# Designing a minibinder against a PAS domain-containing protein

The target was a PAS domain-containing protein from the Patescibacteria group.

Target sequence: MAEDTHHEHLIKELTQLLEPVLTGSPQAVYLYLDDTHKACNQKFADLIGYTSPEEWVANENPIDDVDEEDQERTVKAYMNASTNLKASEEKINLVKKDGEKISVEVIFVPLSYRNEIFVLHFIERR

Starting binder: DEEEEEEERKEELLERLLKELKAALEEPGASPRRLIAYAIAGAIVAKELDSEDAEEEMEEVLEEFKDFLGSFSYFLDFVEKFLQ

Predicted structure:
């Protein structure tokens, strides 16, 4: 629980630091530490059919937003970024809340903040 | 030593990000989206290292990208605020 409170502070701080990127980017962007410590911009929430970033953040199973056929590849790209510090790009399908599948390209890029590895994602609809 | 391992991890990450950015400068038609993502990550990591050499090297690379990235004004706003 102390680690969870620490991560909650970190995601809040890093989100504030990245505010110009989150609000100014023409692309959907999300920042991920773990399933319960993440953030995104409104463009990402809109892309996958959520009303707000807060609604998406409240979903503690974000892998469910990825098409089942692409989930393993998505997890592998995340693990490669978070563990091996290697950026990559993947073409995957996302599933909106209404069930519509959308084709996207996702950039996975690791970054270090306060000795934790976050993965920053930039998403573009194809 | 945990502190030493964490510092080495940050140095490795910065080295990888800088390598990708520098390679993109040599490749005409590189995607601005990828360059912006890597530059944002690199700036954060360079600041975390709290090393004059790391920050200076990152700044030098970003200066080379300014003409390349000028149409992405949100990136310039981030860089200006962050490197203050």
């Amino acid at each position: 629980m102390a680690e969870d409170t620490h991560h909650e502070h970190l995601i809040k701080e890093l989100t504030q630091l990245l505010e110009p990127v989150l609000t100014g980017s023409p692309q959907a962007v999300y920042l991920y530490l773990d399933d319960t410590h993440k953030a995104c911009n409104q463009k990402f929430a809109d892309l996958i059919g959520y009303t707000s970033p807060e609604e998406w953040v409240a979903n503690e199973n974000p892998i469910d937003d990825v098409d089942e056929e692409d989930q393993e590849r998505t997890v592998k790209a995340y693990m490669n970024a978070s563990t091996n510090l290697k950026a990559s790009e993947e073409k995957i399908n996302l599933v909106k809340k209404d069930g519509e599948k959308i084709s996207v390209e996702v950039i996975f890029v690791p970054l270090s903040y306060r000795n934790e590895i976050f993965v920053l994602h930039f998403i573009e609809r194809r | 030593d945990e502190e030493e391992e964490e510092e080495e991890r940050k140095e490795e990450l910065l080295e990888r990000l800088l390598k990708e950015l520098k390679a993109a400068l040599e490749e005409p038609g590189a995607s601005p989206r990828r360059l912006i993502a890597y530059a944002i990550a690199g700036a954060i990591v360079a600041k975390e290292l709290d090393s004059e050499d790391a920050e200076e090297e990152m700044e030098e690379v970003l200066e080379e990208f300014k003409d390349f990235l000028g149409s992405f004004s949100y990136f310039l706003d981030f860089v200006e605020k962050f490197l203050q």

All structures and binding effects described here were predicted by computation, and none was measured.

## The middle and end of helix 2

The first mutant changed alanine 41 to glutamine in the binder's second helix, where alanine had only grazed the target's Val109, Pro110 and Leu111. Incorporating glutamine was predicted to reduce affinity. It hydrogen-bonded to the target backbone at Leu85 and Pro110, but the binder's Arg9, Lys10 and Leu13 lost contacts. Accommodating the longer side chain probably disturbed helix 1.

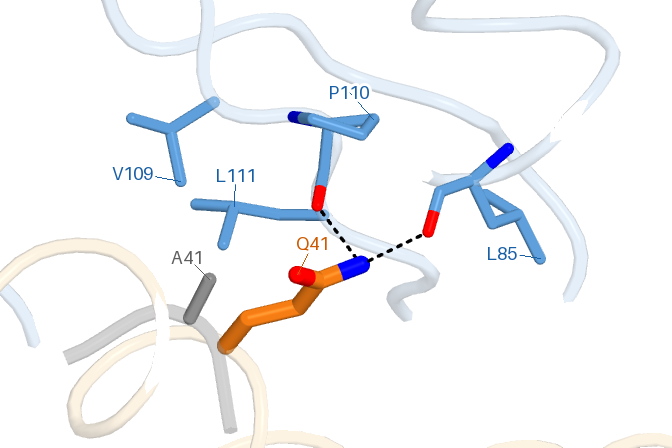
Alanine 41 to glutamine near Leu85, Val109, Pro110 and Leu111, with the old side chain gray, the new one orange and target residues blue. The close-ups each come from a single predicted structure, whose polar contacts are dashed; the text counts only contacts that most of the models share.

Next came isoleucine 40 to phenylalanine, replacing a residue that rested on the target's Val21. Here the substitution sharply lowered predicted binding. No reliable complex emerged, so crowding by the rigid ring was only a plausible explanation.

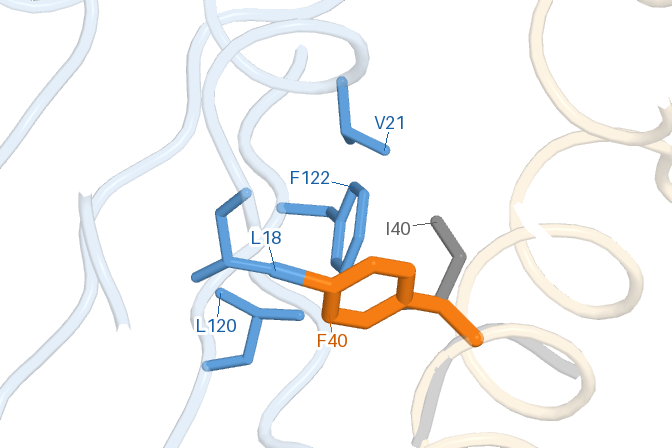
Isoleucine 40 to phenylalanine near the target's Leu18, Val21, Leu120 and Phe122.

Glutamate 48 to phenylalanine removed a side chain that lay against the target's Tyr113 and hydrogen-bonded to the Arg114 backbone. The modelled outcome for engagement was a loss. The ring reached the target's Leu14 and Leu17, but the binder shifted and its hydrogen bonds to Asn115 disappeared. Hydrophobic contact apparently could not replace the polar anchoring, and the starting design remained the incumbent.

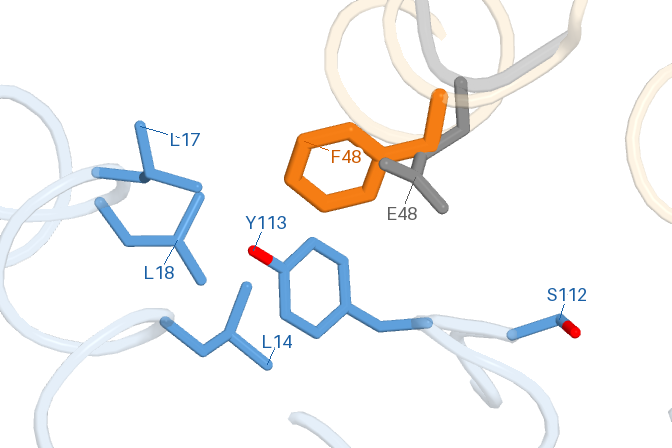
Glutamate 48 to phenylalanine near the target's Leu14, Leu17 and Tyr113, with the old binder laid onto the new pose.

## The start of helix 1

Glutamate 6 to asparagine altered a residue that touched and hydrogen-bonded to the target's Asn115. The predicted outcome was a gain of affinity, and this mutant became the incumbent. Asn6 kept the contact without the hydrogen bond, while the binder's Ala41 met the target's Leu111 and its Lys81 bonded to the Gln16 backbone. A shorter, neutral side chain may have let the binder settle better.

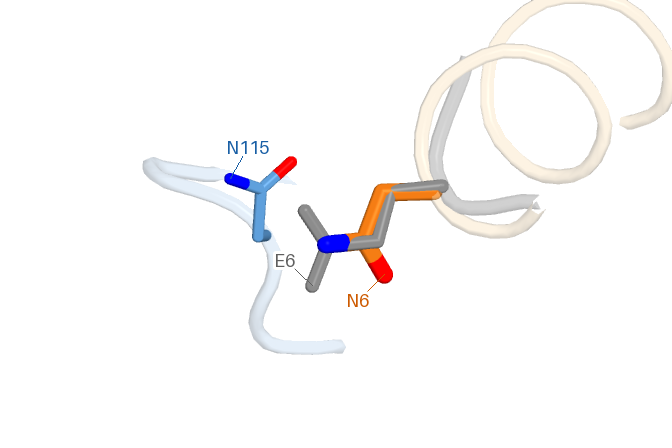
Glutamate 6 to asparagine beside the target's Asn115.

## Helix 2 and its neighbors

Arginine 34 to lysine, early in helix 2, replaced the salt-bridge partner of the target's Glu89. Incorporating lysine was predicted to leave affinity about the same, so arginine stayed. Lysine only brushed the target's Glu89 and Ile107, suggesting that the bridge contributed little in this design.

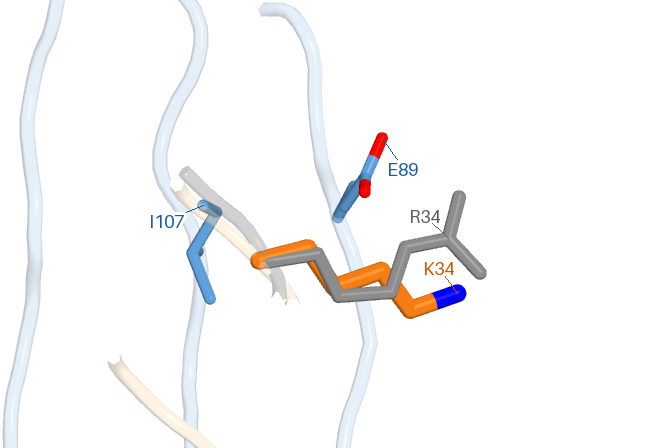
Arginine 34 to lysine near the target's Glu89 and Ile107.

Next door, arginine 33 to alanine removed a side chain that touched the target's Gln27 and formed a salt bridge with Glu124. Here the substitution raised predicted binding and was carried forward. Alanine still touched both residues, and the binder's Ile40 reached the target's Leu120. Exposed salt bridges often contribute little, and shedding bulk probably improved the helix's fit.

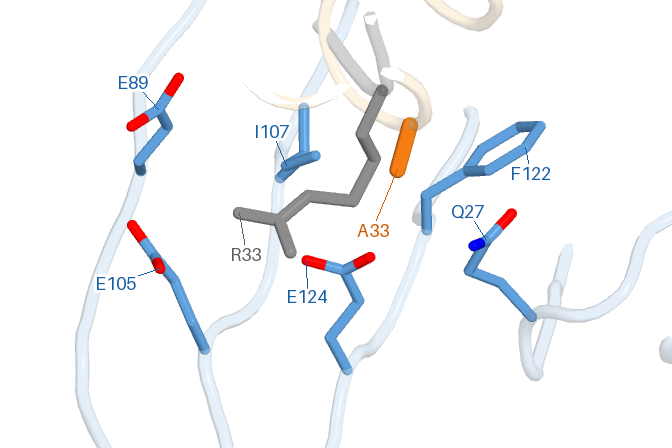
Arginine 33 to alanine near the target's Gln27, Glu105, Phe122 and Glu124.

One mutant combined alanine 37 to tryptophan, valine 45 to tryptophan and glutamate 48 to phenylalanine. The original residues contacted, respectively, the target's Phe122, its Leu111 and Ser112, and its Tyr113 and Arg114. The computed outcome for engagement was a large loss. No credible pose was found. The aromatic rings may have overfilled the interface, but the damage could not be apportioned among them.

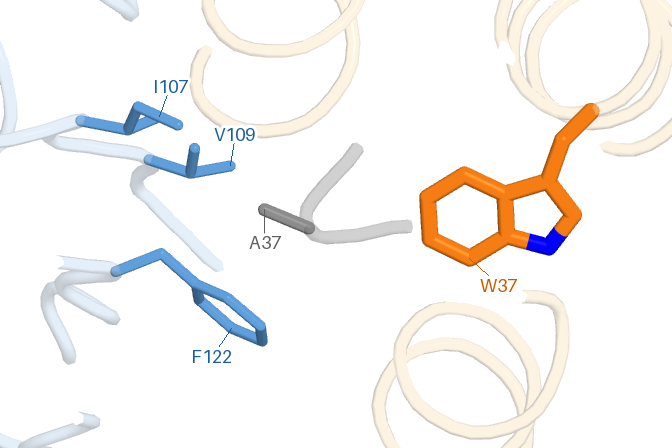
Alanine 37 to tryptophan near the target's Ile107, Val109 and Phe122, with the mutant laid onto the earlier pose.

## Around the target's Leu85 loop and adjoining strands

Another mutant joined arginine 16 to asparagine, tyrosine 38 to leucine and aspartate 77 to glutamate, in helices 1, 2 and 4. Arg16 had touched the target's Lys86 and bonded to the backbone of Asn84 and Leu85. Tyr38 had leaned on Ala87 and Val109, and Asp77 on Pro20. The predicted outcome was a gain of affinity, and all three substitutions entered the incumbent.

Asn16 kept the bond to Leu85, Leu38 stayed on Val109, and Glu77 stayed on Pro20. The binder's Glu12 and Glu20 also reached the target's Leu85 and Ala87. Smaller residues at 16 and 38 may have eased the approach to this loop, though no substitution could be credited alone.

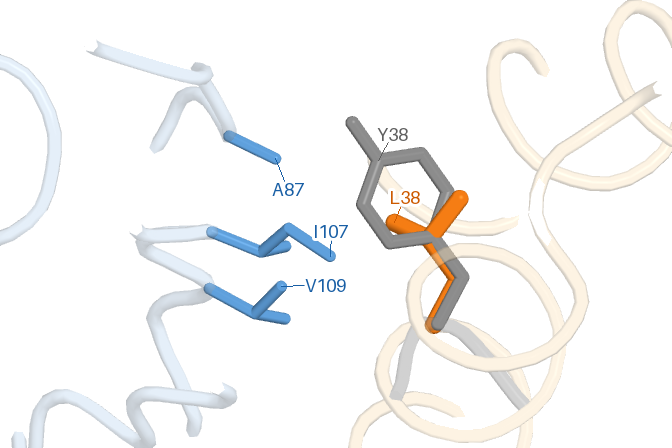
Tyrosine 38 to leucine near the target's Ala87, Ile107 and Val109.

Glutamate 12 to asparagine shortened a helix 1 residue resting on the target's Leu85. Incorporating asparagine was predicted to make little difference to affinity, and glutamate was retained. Asn12 made no lasting contact, so this position seemed peripheral.

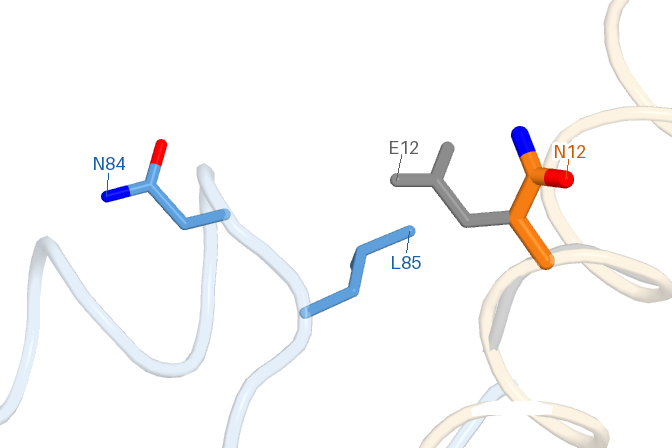
Glutamate 12 to asparagine near the target's Asn84 and Leu85.

Valine 45 to leucine enlarged a helix 2 residue seated against the target's Leu111 and Ser112. Here the substitution greatly lowered predicted binding. Leucine scarcely reached Ser112, and the binder's Arg9, Lys10 and Leu13 lost contacts. The site probably needed a compact side chain, a reading consistent with the earlier mutant containing Trp45.

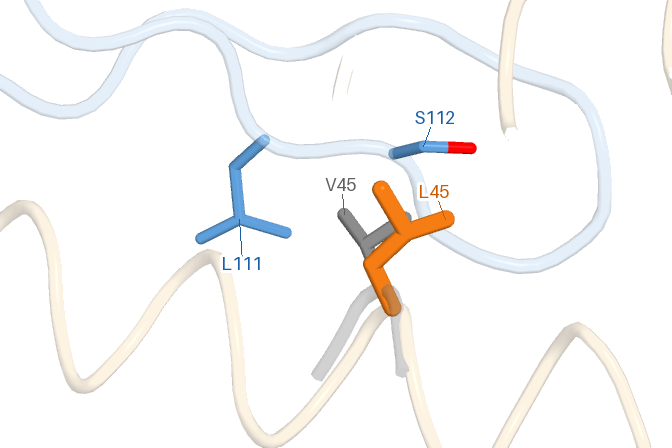
Valine 45 to leucine near the target's Leu111 and Ser112.

Serine 31 to asparagine lay in the loop before helix 2, where serine skimmed the target's Ile107 and Glu124. The modelled outcome for engagement was essentially no change, and serine stayed. Asn31 hydrogen-bonded to Glu124, but at this edge the bond perhaps merely replaced one with water.

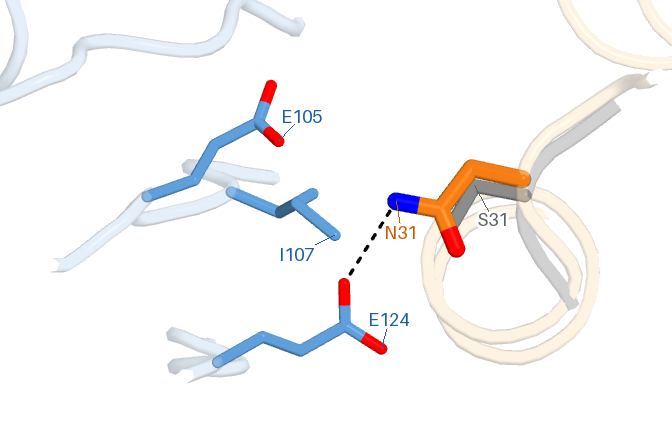
Serine 31 to asparagine near the target's Glu105, Ile107 and Glu124.

In helix 1, glutamate 20 to tryptophan replaced a residue that touched the target's Ala87 and bonded to its backbone. The predicted outcome was a loss of affinity. The ring lay on Ala87 and Ser88, but the hydrogen bond vanished, as did contacts made by the binder's Ala37 and Lys81. This spot seemed to prefer a polar side chain.

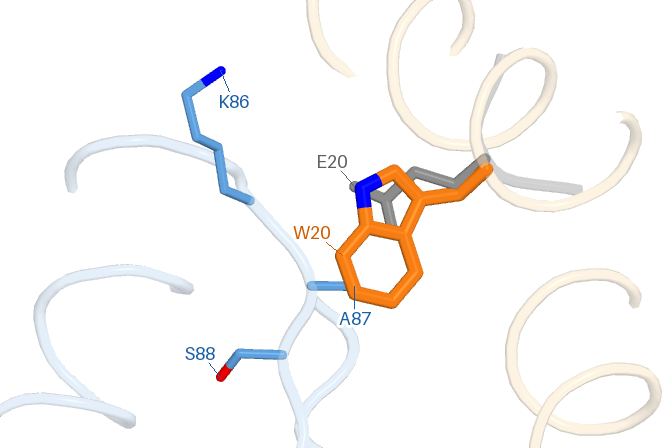
Glutamate 20 to tryptophan near the target's Lys86, Ala87 and Ser88.

Asparagine 16 to tyrosine changed the residue bonded to the backbone of the target's Leu85. Incorporating tyrosine was predicted to reduce affinity severely. The complex could not be modelled with confidence. Since arginine and asparagine had both fitted, the ring's rigid shape was a likelier problem than length.

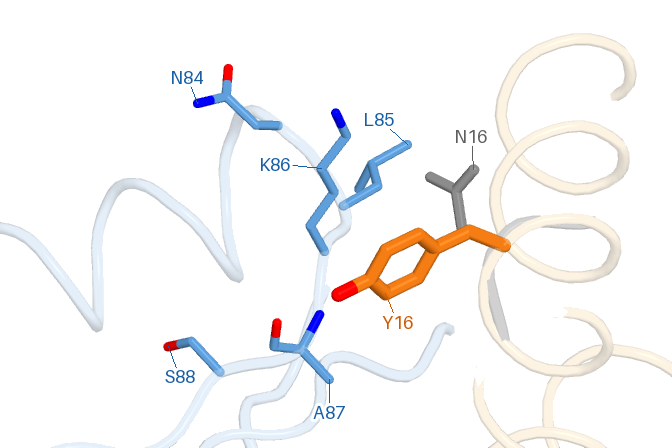
Asparagine 16 to tyrosine beside the target's Asn84 to Ser88, with the mutant laid onto the earlier pose.

## The target's leucine patch

Isoleucine 44 to phenylalanine altered a helix 2 residue in contact with the target's Leu111. Here the substitution kept predicted binding roughly steady and was not adopted. The ring also reached the target's Leu14, Leu17, Leu18 and Tyr113, but the binder's Lys10, Leu13 and Glu20 lost contacts. The gains and losses apparently cancelled.

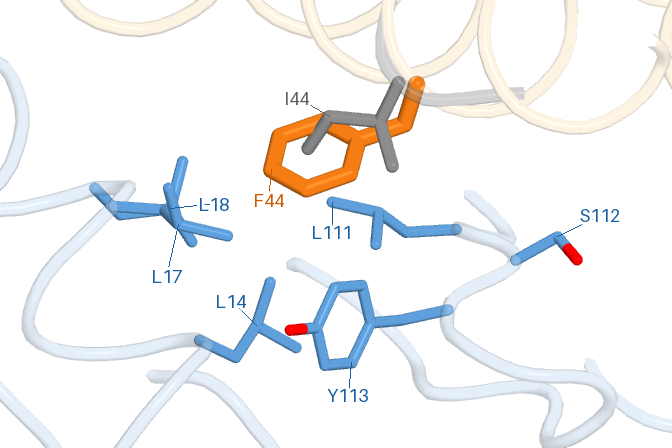
Isoleucine 44 to phenylalanine among the target's Leu14, Leu17, Leu18, Leu111 and Tyr113.

## The end of helix 1 and the following loop

Alanine 30 to isoleucine changed a loop residue with no persistent target contact. The computed outcome for engagement was an improvement, making this mutant the incumbent. Ile30 also stayed clear of the target, but the binder's Arg34 took over from Glu20 in bonding to the target's Ala87 backbone. The effect was presumably indirect, perhaps through the loop's positioning of helix 2.

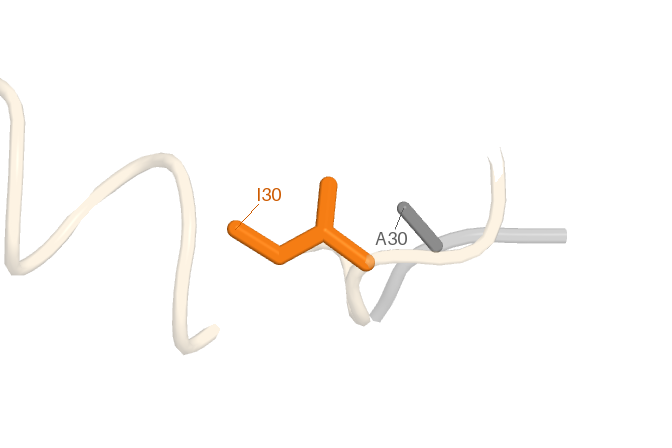
Alanine 30 to isoleucine, with no target residue close enough to be drawn.

Glutamate 20 to alanine truncated a residue that now only grazed the target's Ala87. The predicted outcome was a large loss of affinity. Alanine made glancing contact with the target's Val109 and Pro110, while the binder's Arg34 left Ala87 and its Ala33 left Phe122. Glutamate's own contacts did not explain so large an effect, and it may have helped hold Arg34 in place.

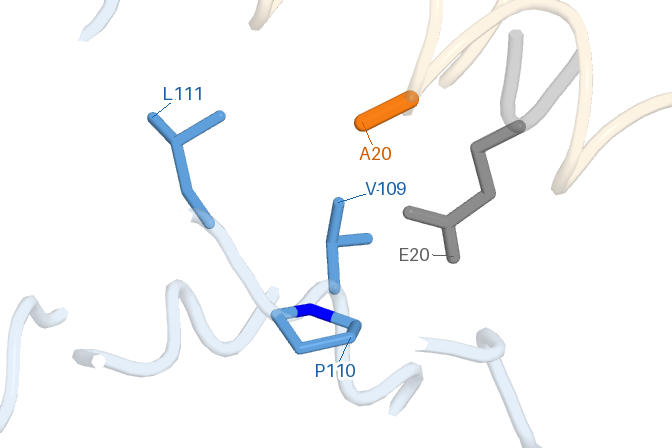
Glutamate 20 to alanine near the target's Val109, Pro110 and Leu111, with the old binder laid onto the new pose.

## The resulting interface

The best design carried Asn6, Asn16, Ile30, Ala33, Leu38 and Glu77. It had a confidently modelled interface and was predicted to bind far better than the starting design.

Final binder: DEEEENEERKEELLENLLKELKAALEEPGISPARLIALAIAGAIVAKELDSEDAEEEMEEVLEEFKDFLGSFSYFLEFVEKFLQ

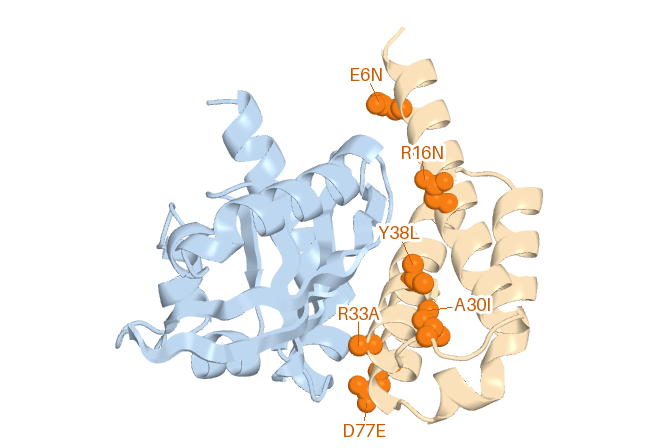
The whole final complex, with the target pale blue, the binder pale orange and side chains differing from the start as orange spheres.

The predictions favored a hydrophobic center of modest side chains. The binder's Leu13, Ala37, Leu38, Ile40 and Ala41 covered the target's strands around Val109, Leu111, Leu120 and Phe122. Its Ile44, Tyr74, Phe78 and Phe82, never themselves bettered or left untested, lay along the target's helical stretch from Leu17 to Pro26.

Around that center, the models favored polar side chains able to reach the target's backbone: Arg9 to Asn115, Asn16 to Leu85, Arg34 to Ala87, Glu48 to Arg114 and Lys81 to Gln16. They also preferred asparagine at binder position 6, alanine at 33, isoleucine at 30, valine at 45 and glutamate at 20, even where direct contact was slight or absent.

The predictions argued against aromatic rings at binder positions 16, 20, 40 and 48, and against the longer side chains tried at 41 and 45. Extra local contacts brought no predicted benefit when they came at the cost of helix 1's hold on the target.